The target is a TIGR04338 family metallohydrolase from Propionibacteriaceae.

Target sequence: MCGVQGPDPDRDAVYDGERRLEQAVDVGALRAFGRSWQLEPEQRFRTLAAAQTFATLACLERGAAPVLVRHRAGDRKSHYSPADATIALASWGGTRLTLVHELAHHFVAEESRDQPSHGPAWRTRMLELLAHNGAPQQATFLRLAWAELELATPRPQG

Starting minibinder sequence: MAEKSGRLSKEEIRQLRSVALNIEQSKSSRGRELKREVEKAVIEFAKTGSLKALRKILDLLTQ

Computed backbone of the complex, before any changes:
């Protein structure tokens, strides 16, 4: 069973930051936050096998348990189910950004208990996943967009 | 840190990404075949937890 896991006060602001990033990626080269950007293009997965490969290699790199990637029927949004470690991709969700979003839930679920779904831990994992999977400029842009929305992204400390 | 507990090293991950994600538009039949083998092996790992097929591919890549 997958459902609401309790309060998620930052959810709307998190999605606002993601929309700002998506719009910036669509443009590619722009000025924002007082500087110029050349953002990495979106990575699209033509097949489920390609999406599964991306997700599996990200899990292996982190030492996380594997996740299964499948299609989600209909027009519903992509979703991560912690009960069976499964990412269900919407038909429009075969992109790096979407897959990283759901993988961040998987990583938080394995390491932390009782975290808000889009809380600081999730935000940090999202940025790490972008940076380590071919999109470091997108990660920096998203961090700045979230900072403008007053969302913290704590660094992991050794 | 990346060895015995069902993990691959960062270099091994980079090699697999290069084969499977960076050459998916390759017109070489050898490159396409190797990509498919990686895809099969990652599905096997995702379902079973076994790295056996992935390690076989890595051995071939490193000769």
């Amino acid at each position: 069973m997958c459902g609401v896991q309790g309060p998620d006060p930052d959810r709307d602001a998190v999605y606002d930051g993601e929309r700002r990033l998506e719009q910036a990626v669509d443009v590619g080269a722009l000025r924002a936050f007082g500087r110029s950007w050349q953002l990495e293009p979106e990575q699209r997965f033509r097949t489920l096998a390609a999406a599964q490969t991306f997700a599996t290699l990200a899990c292996l790199e982190r030492g996380a348990a594997p996740v299964l990637v499948r299609h989600r029927a209909g027009d519903r949004k992509s979703h991560y189910s912690p009960a069976d470690a499964t990412i269900a991709l919407a038909s429009w969700g075969g992109t790096r950004l979407t897959l990283v979003h759901e993988l961040a839930h998987h990583f938080v679920a394995e390491e932390s208990r009782d975290q808000p779904s889009h809380g600081p831990a999730w935000r940090t994992r999202m940025l790490e996943l972008l940076a380590h999977n071919g999109a470091p400029q997108q990660a920096t842009f998203l961090r700045l967009a979230w900072a403008e929305l007053e969302l913290a992204t704590p660094r992991p400390q050794g | 840190m990346a060895e015995k507990s069902g993990r691959l090293s960062k270099e091994e991950i980079r090699q697999l990404r290069s084969v499977a994600l960076n050459i998916e538009q390759s017109k070489s039949s050898r490159g396409r075949e190797l990509k498919r083998e990686v895809e099969k092996a990652v599905i096997e790992f995702a379902k079973t937890g076994s790295l056996k097929a992935l390690r076989k591919i890595l051995d071939l890549l490193t000769q």

Every structure and every effect on binding described here is computed, not measured.

## Step 1

What do the binder edits R17W, I43F and L54N do together?

The modelled interface deteriorates sharply. Binder R17 originally forms a salt bridge with target E61, which tryptophan cannot supply. That loss may contribute, but the variant has no reliable placement, and the edits cannot be judged separately.

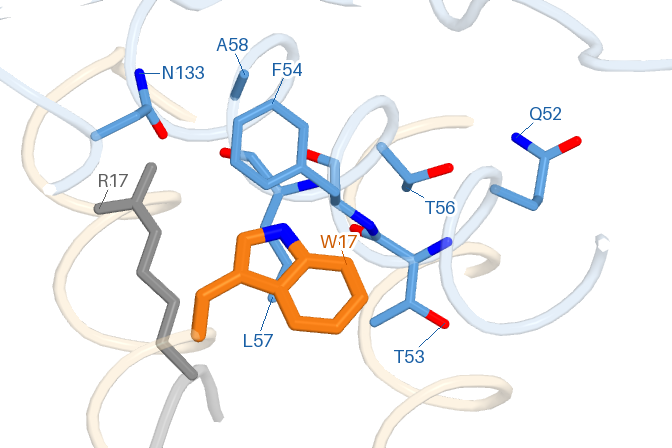
R17W overlaid on the earlier pose near target L57 and N133, with the old side chain gray, the new orange and target residues blue. Dashes in these pictures mark polar contacts in a single prediction; the discussion ignores those that don't recur across predictions.

## Step 2

How does the starting design respond to L8E, I43M and L54Y?

It ranks far lower. Binder L8 and L54 originally graze target L60, so a charge or a bulky ring may suit that nonpolar spot poorly. Without a dependable pose, this remains a guess.

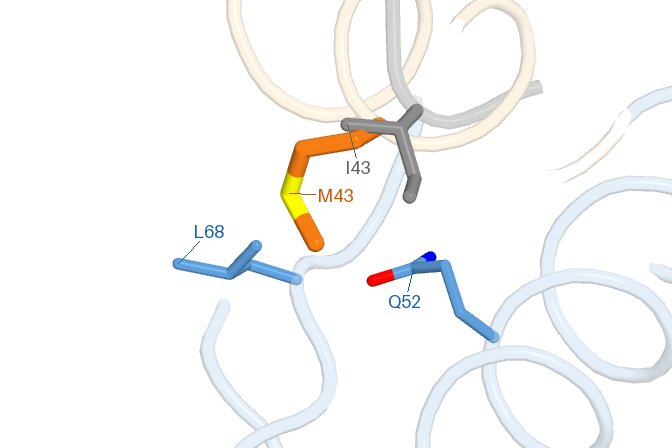
I43M beside target Q52 and L68.

## Step 3

What follows from S5Y with I13V?

Predicted affinity is higher, and this becomes the current lead. In the binder's opening loop, Y5 lies against target A64 and A65, where serine has no lasting contact. V13, in helix 1, keeps target E61 and trades L60 for L57. Binder L8 gains packing and a backbone-to-backbone hydrogen bond with target L60. A better-seated loop plausibly explains the pair's gain.

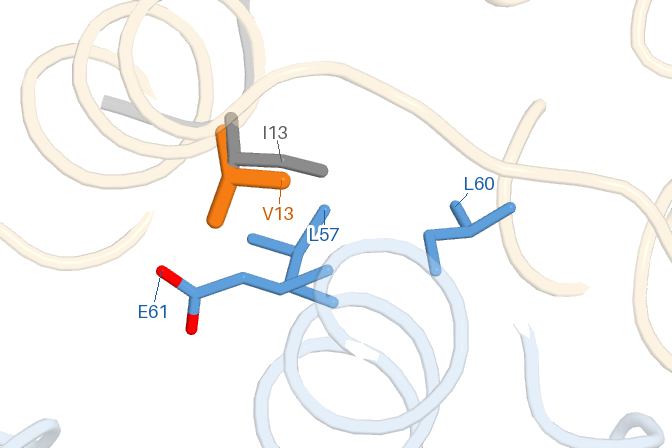
I13V among target L57, L60 and E61.

## Step 4

Do V38S and F45W, both in helix 3, make a difference?

The ranking hardly moves, and neither is kept. The larger W45 ring adds contacts with target C59 and A65, while S38 loses valine's faint touch on target T53. Gains and losses elsewhere may offset each other.

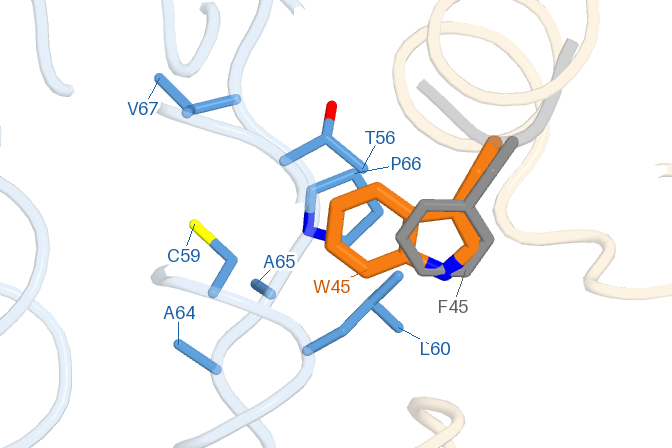
F45W near target T56, C59, L60, A65 and P66.

## Step 5

What about V42A alone?

The modelled interface improves, and the edit joins the current lead. A42 gives up target Q52, still rests on T53 and T56, and gains a backbone hydrogen bond to T56. Binder I43 now packs against target Q52. The smaller side chain probably lets helix 3 sit closer.

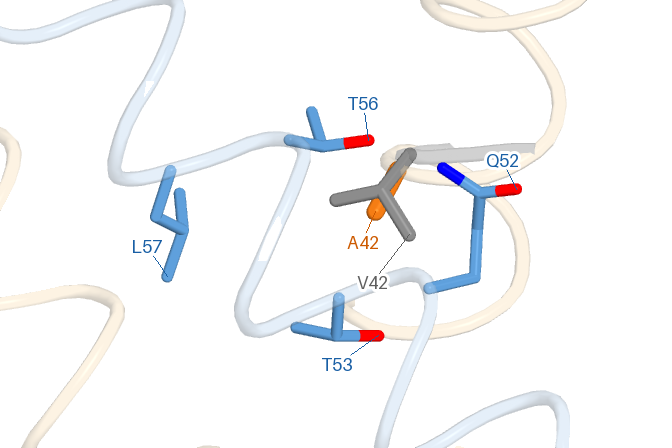
V42A facing target Q52, T53, T56 and L57.

## Step 6

How much do E24A and D59A matter?

Predicted affinity is about the same, so the current lead stays. These binder positions, in helices 2 and 4, make no consistent target contact before or after, which likely explains why their charges are dispensable.

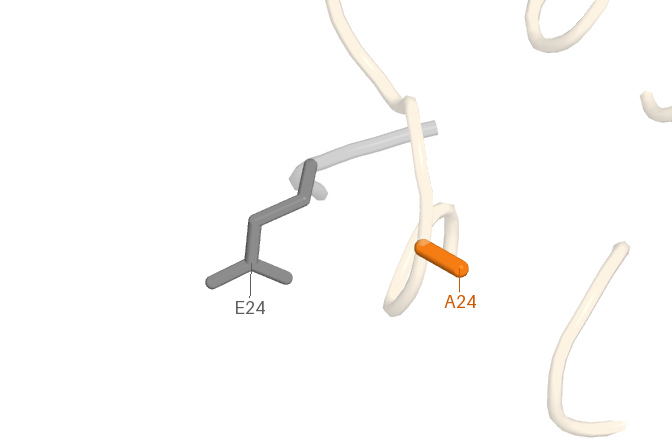
E24A, with the old binder overlaid on the new pose and no target residue nearby.

## Step 7

What happens with E39V?

The variant is expected to be a weaker binder and is set aside. E39, in helix 3, leans on target A49, whereas valine only brushes A49 and T53. Binder I43 also loses target Q52. A short, branched side chain may lack the necessary reach.

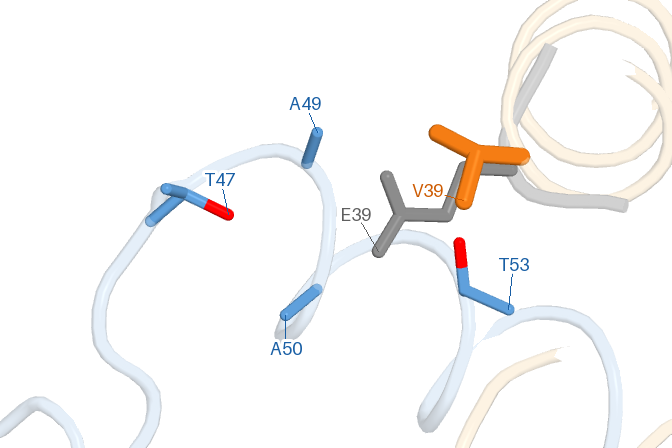
E39V near target T47, A49, A50 and T53.

## Step 8

Where do L21R and L54R leave the design?

It ranks far below the current lead. R54 gains packing against target L60, but R21 loses a slight contact with target Q43. In the opening loop, binder R7 and L8 lose their hydrogen bonds to the target backbone, and R7 sits near the like-charged target R62. This disturbance may outweigh the added packing.

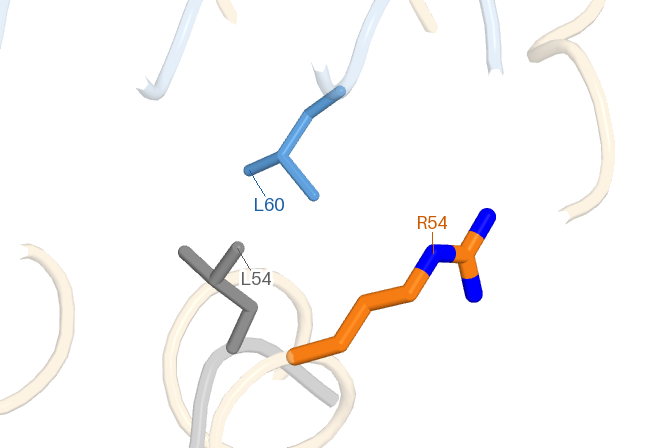
L54R beside target L60, with the old binder overlaid on the new pose.

## Step 9

Does L16F in helix 1 change the prediction?

The ranking is essentially level, and L16 stays. Both side chains rest on target L57, suggesting that either hydrophobic shape serves. An added contact between binder L21 and target F54 brings no evident benefit.

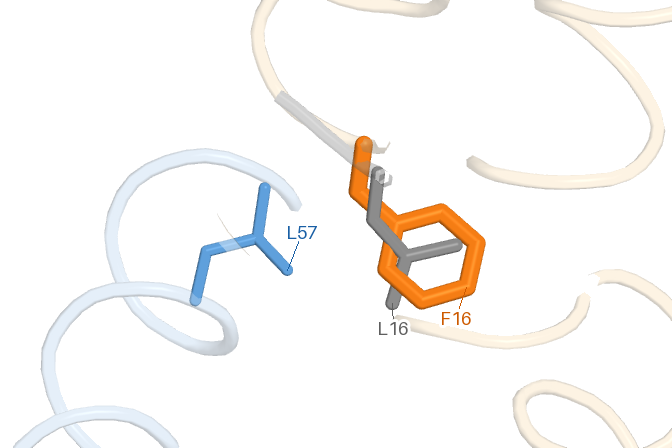
L16F against target L57.

## Step 10

What comes of pairing L8I with R17V?

Predicted affinity is much lower. V17 still touches target L57 but loses the salt bridge to E61 and the hydrogen bond to N133. I8 loses the backbone bond to target L60, and binder R7 lets go of target E61, R62 and G63. Either edit could be responsible.

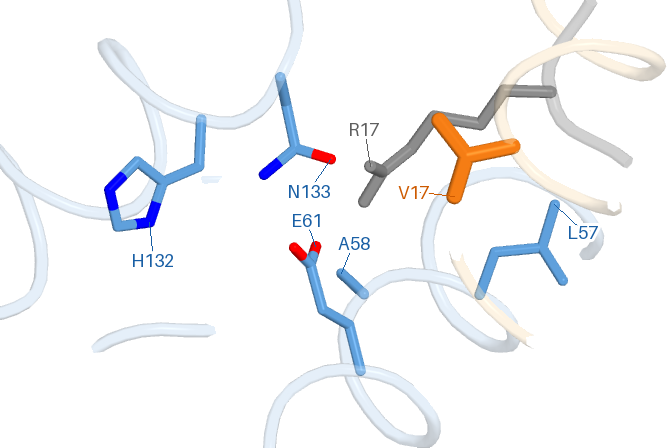
R17V near target L57, E61, H132 and N133.

## Step 11

How does the current lead take R7F with E39R?

The modelled interface deteriorates severely. Phenylalanine's side chain cannot donate a hydrogen bond like the one from binder R7 to target E61's backbone, and E39R reverses a charge beside target A49. No trustworthy pose emerges to show which matters.

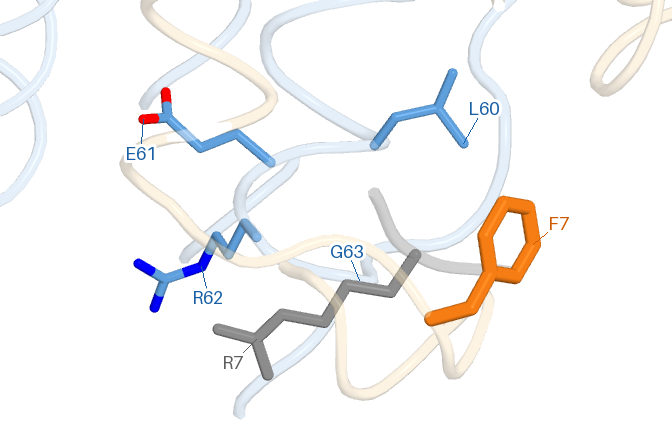
R7F overlaid on the earlier pose beside target L60, E61, R62 and G63.

## Step 12

What is the effect of A20V, I43L and L54I?

The design ranks higher, and all three enter the current lead. V20 packs against target T53, which alanine scarcely reaches. L43 keeps the contact with target Q52, and I54 only skims target T56 and L60. Better filling beside T53 is a plausible cause, though no edit is tested alone.

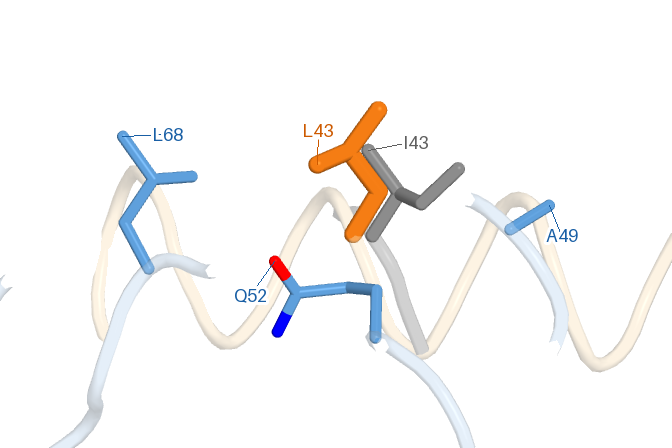
I43L among target A49, Q52 and L68.

## Step 13

What results from R7K with N22A?

Predicted affinity is lower, so both are dropped. K7 stays against target R62 and G63 but loses the hydrogen bond to E61's backbone. Binder loop position 22 has no stable target contact either way, so any effect there is probably indirect.

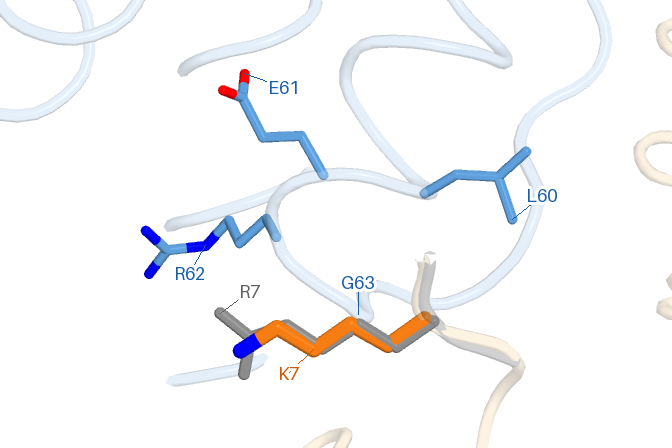
R7K beside target E61, R62 and G63.

## Step 14

And if R7K comes with L16F?

The variant ranks about level and is not adopted. K7 retains only target G63, while F16 shifts from target L57 to L60. Binder L8 and R17 lose hydrogen bonds to target L60 and N133, respectively. The contacts do not explain why this costs so little.

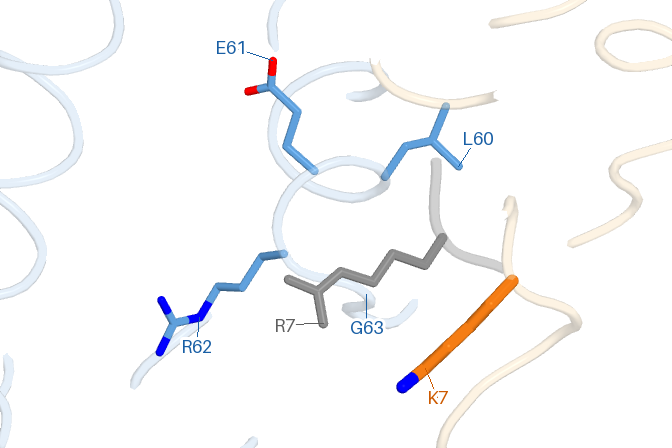
R7K near target L60, E61, R62 and G63.

## Step 15

What does F45W do by itself?

Predicted affinity holds steady, and F45 remains. Tryptophan again adds target C59 and A65 to T56, L60 and P66, but binder Y5 loses target A64 and binder A46 loses target L68. The extra bulk seems merely to redistribute packing.

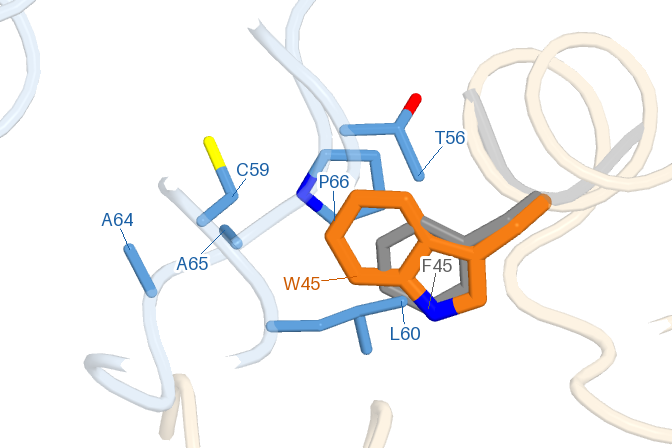
F45W among target T56, C59, L60, A64, A65 and P66.

## Step 16

How does R7K fare alone?

It is expected to bind about as well as the current lead, which stands. Lysine packs along target E61, R62 and G63 without arginine's hydrogen bond. That bond therefore looks dispensable, and the decline in step 13 may reflect N22A or the combination.

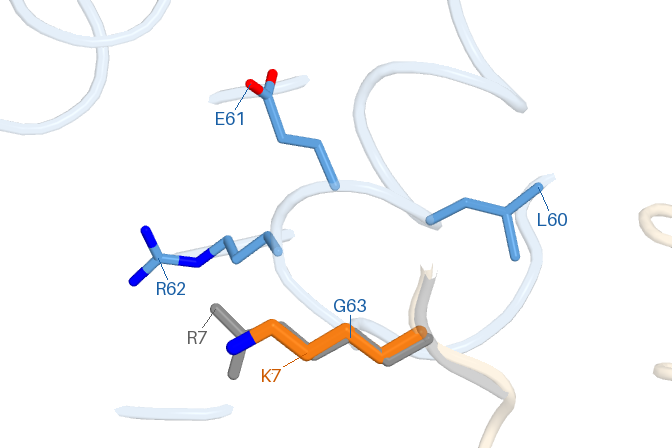
R7K alongside target L60 through G63.

## Step 17

What happens when L8S, V13I and L21A are combined?

The result is expected to be a far weaker binder. I13 regains target L60, but S8 loses both its packing and its backbone bond there. A21 no longer grazes target Q43, and binder V20 and L51 lose their packing. Removing the loop's leucine is a plausible but unisolated cause.

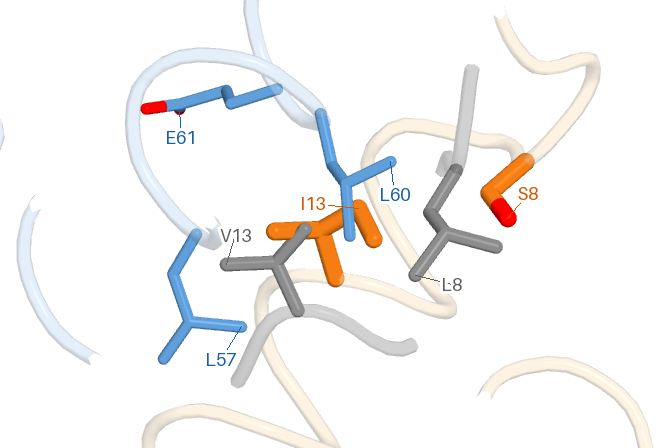
V13I and L8S near target L57, L60 and E61.

## Step 18

Do L51T and T62A in helix 4 shift the ranking?

It stays about the same, and neither is carried forward. T51 makes only glancing contact with target L60, where leucine packs, and binder position 62 has no regular target contact either way. Both positions appear secondary.

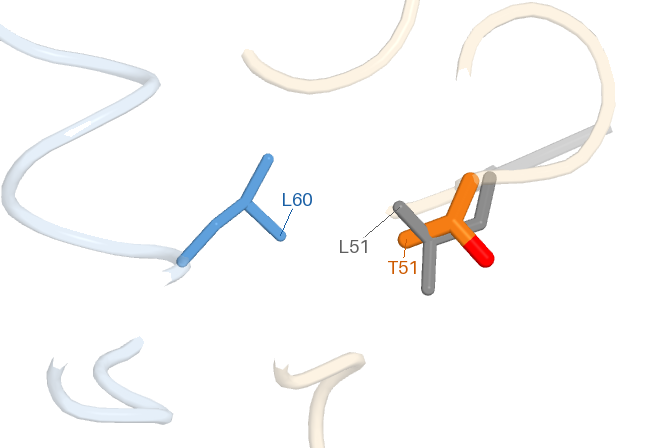
L51T beside target L60.

## The resulting design

Which design ranks highest?

The one from step 12, carrying S5Y, I13V, A20V, V42A, I43L and L54I. It ranks far above the start, and its interface is predicted with confidence.

Final sequence: MAEKYGRLSKEEVRQLRSVVLNIEQSKSSRGRELKREVEKAALEFAKTGSLKAIRKILDLLTQ

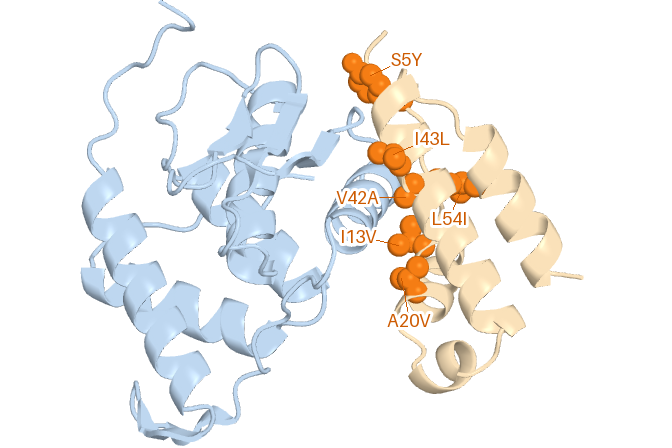
The final complex, with the target pale blue, the binder pale orange and side chains that differ from the start as orange spheres.

## What the target wants

What do the predictions favor?

They favor a binder loop seated along the target, with tyrosine at 5 over target A64 to P66 and leucine at 8 against target L60. Binder position 7 accepts arginine or lysine. In helix 1, the favored pattern is valine at 13, leucine or phenylalanine at 16, arginine at 17 pairing with target E61, and valine at 20 on target T53. Helix 3 does best with a small alanine at 42, the only improvement traced to a single edit, alongside glutamate at 39, leucine at 43 and an aromatic ring at 45, where tryptophan offers nothing over phenylalanine.

The predictions argue against valine at binder position 39. They also disfavor replacing binder L8 or R17, or putting asparagine, tyrosine or arginine at 54. Every variant with a change of those kinds at 8, 17 or 54 ranks far lower, although each carries other edits too.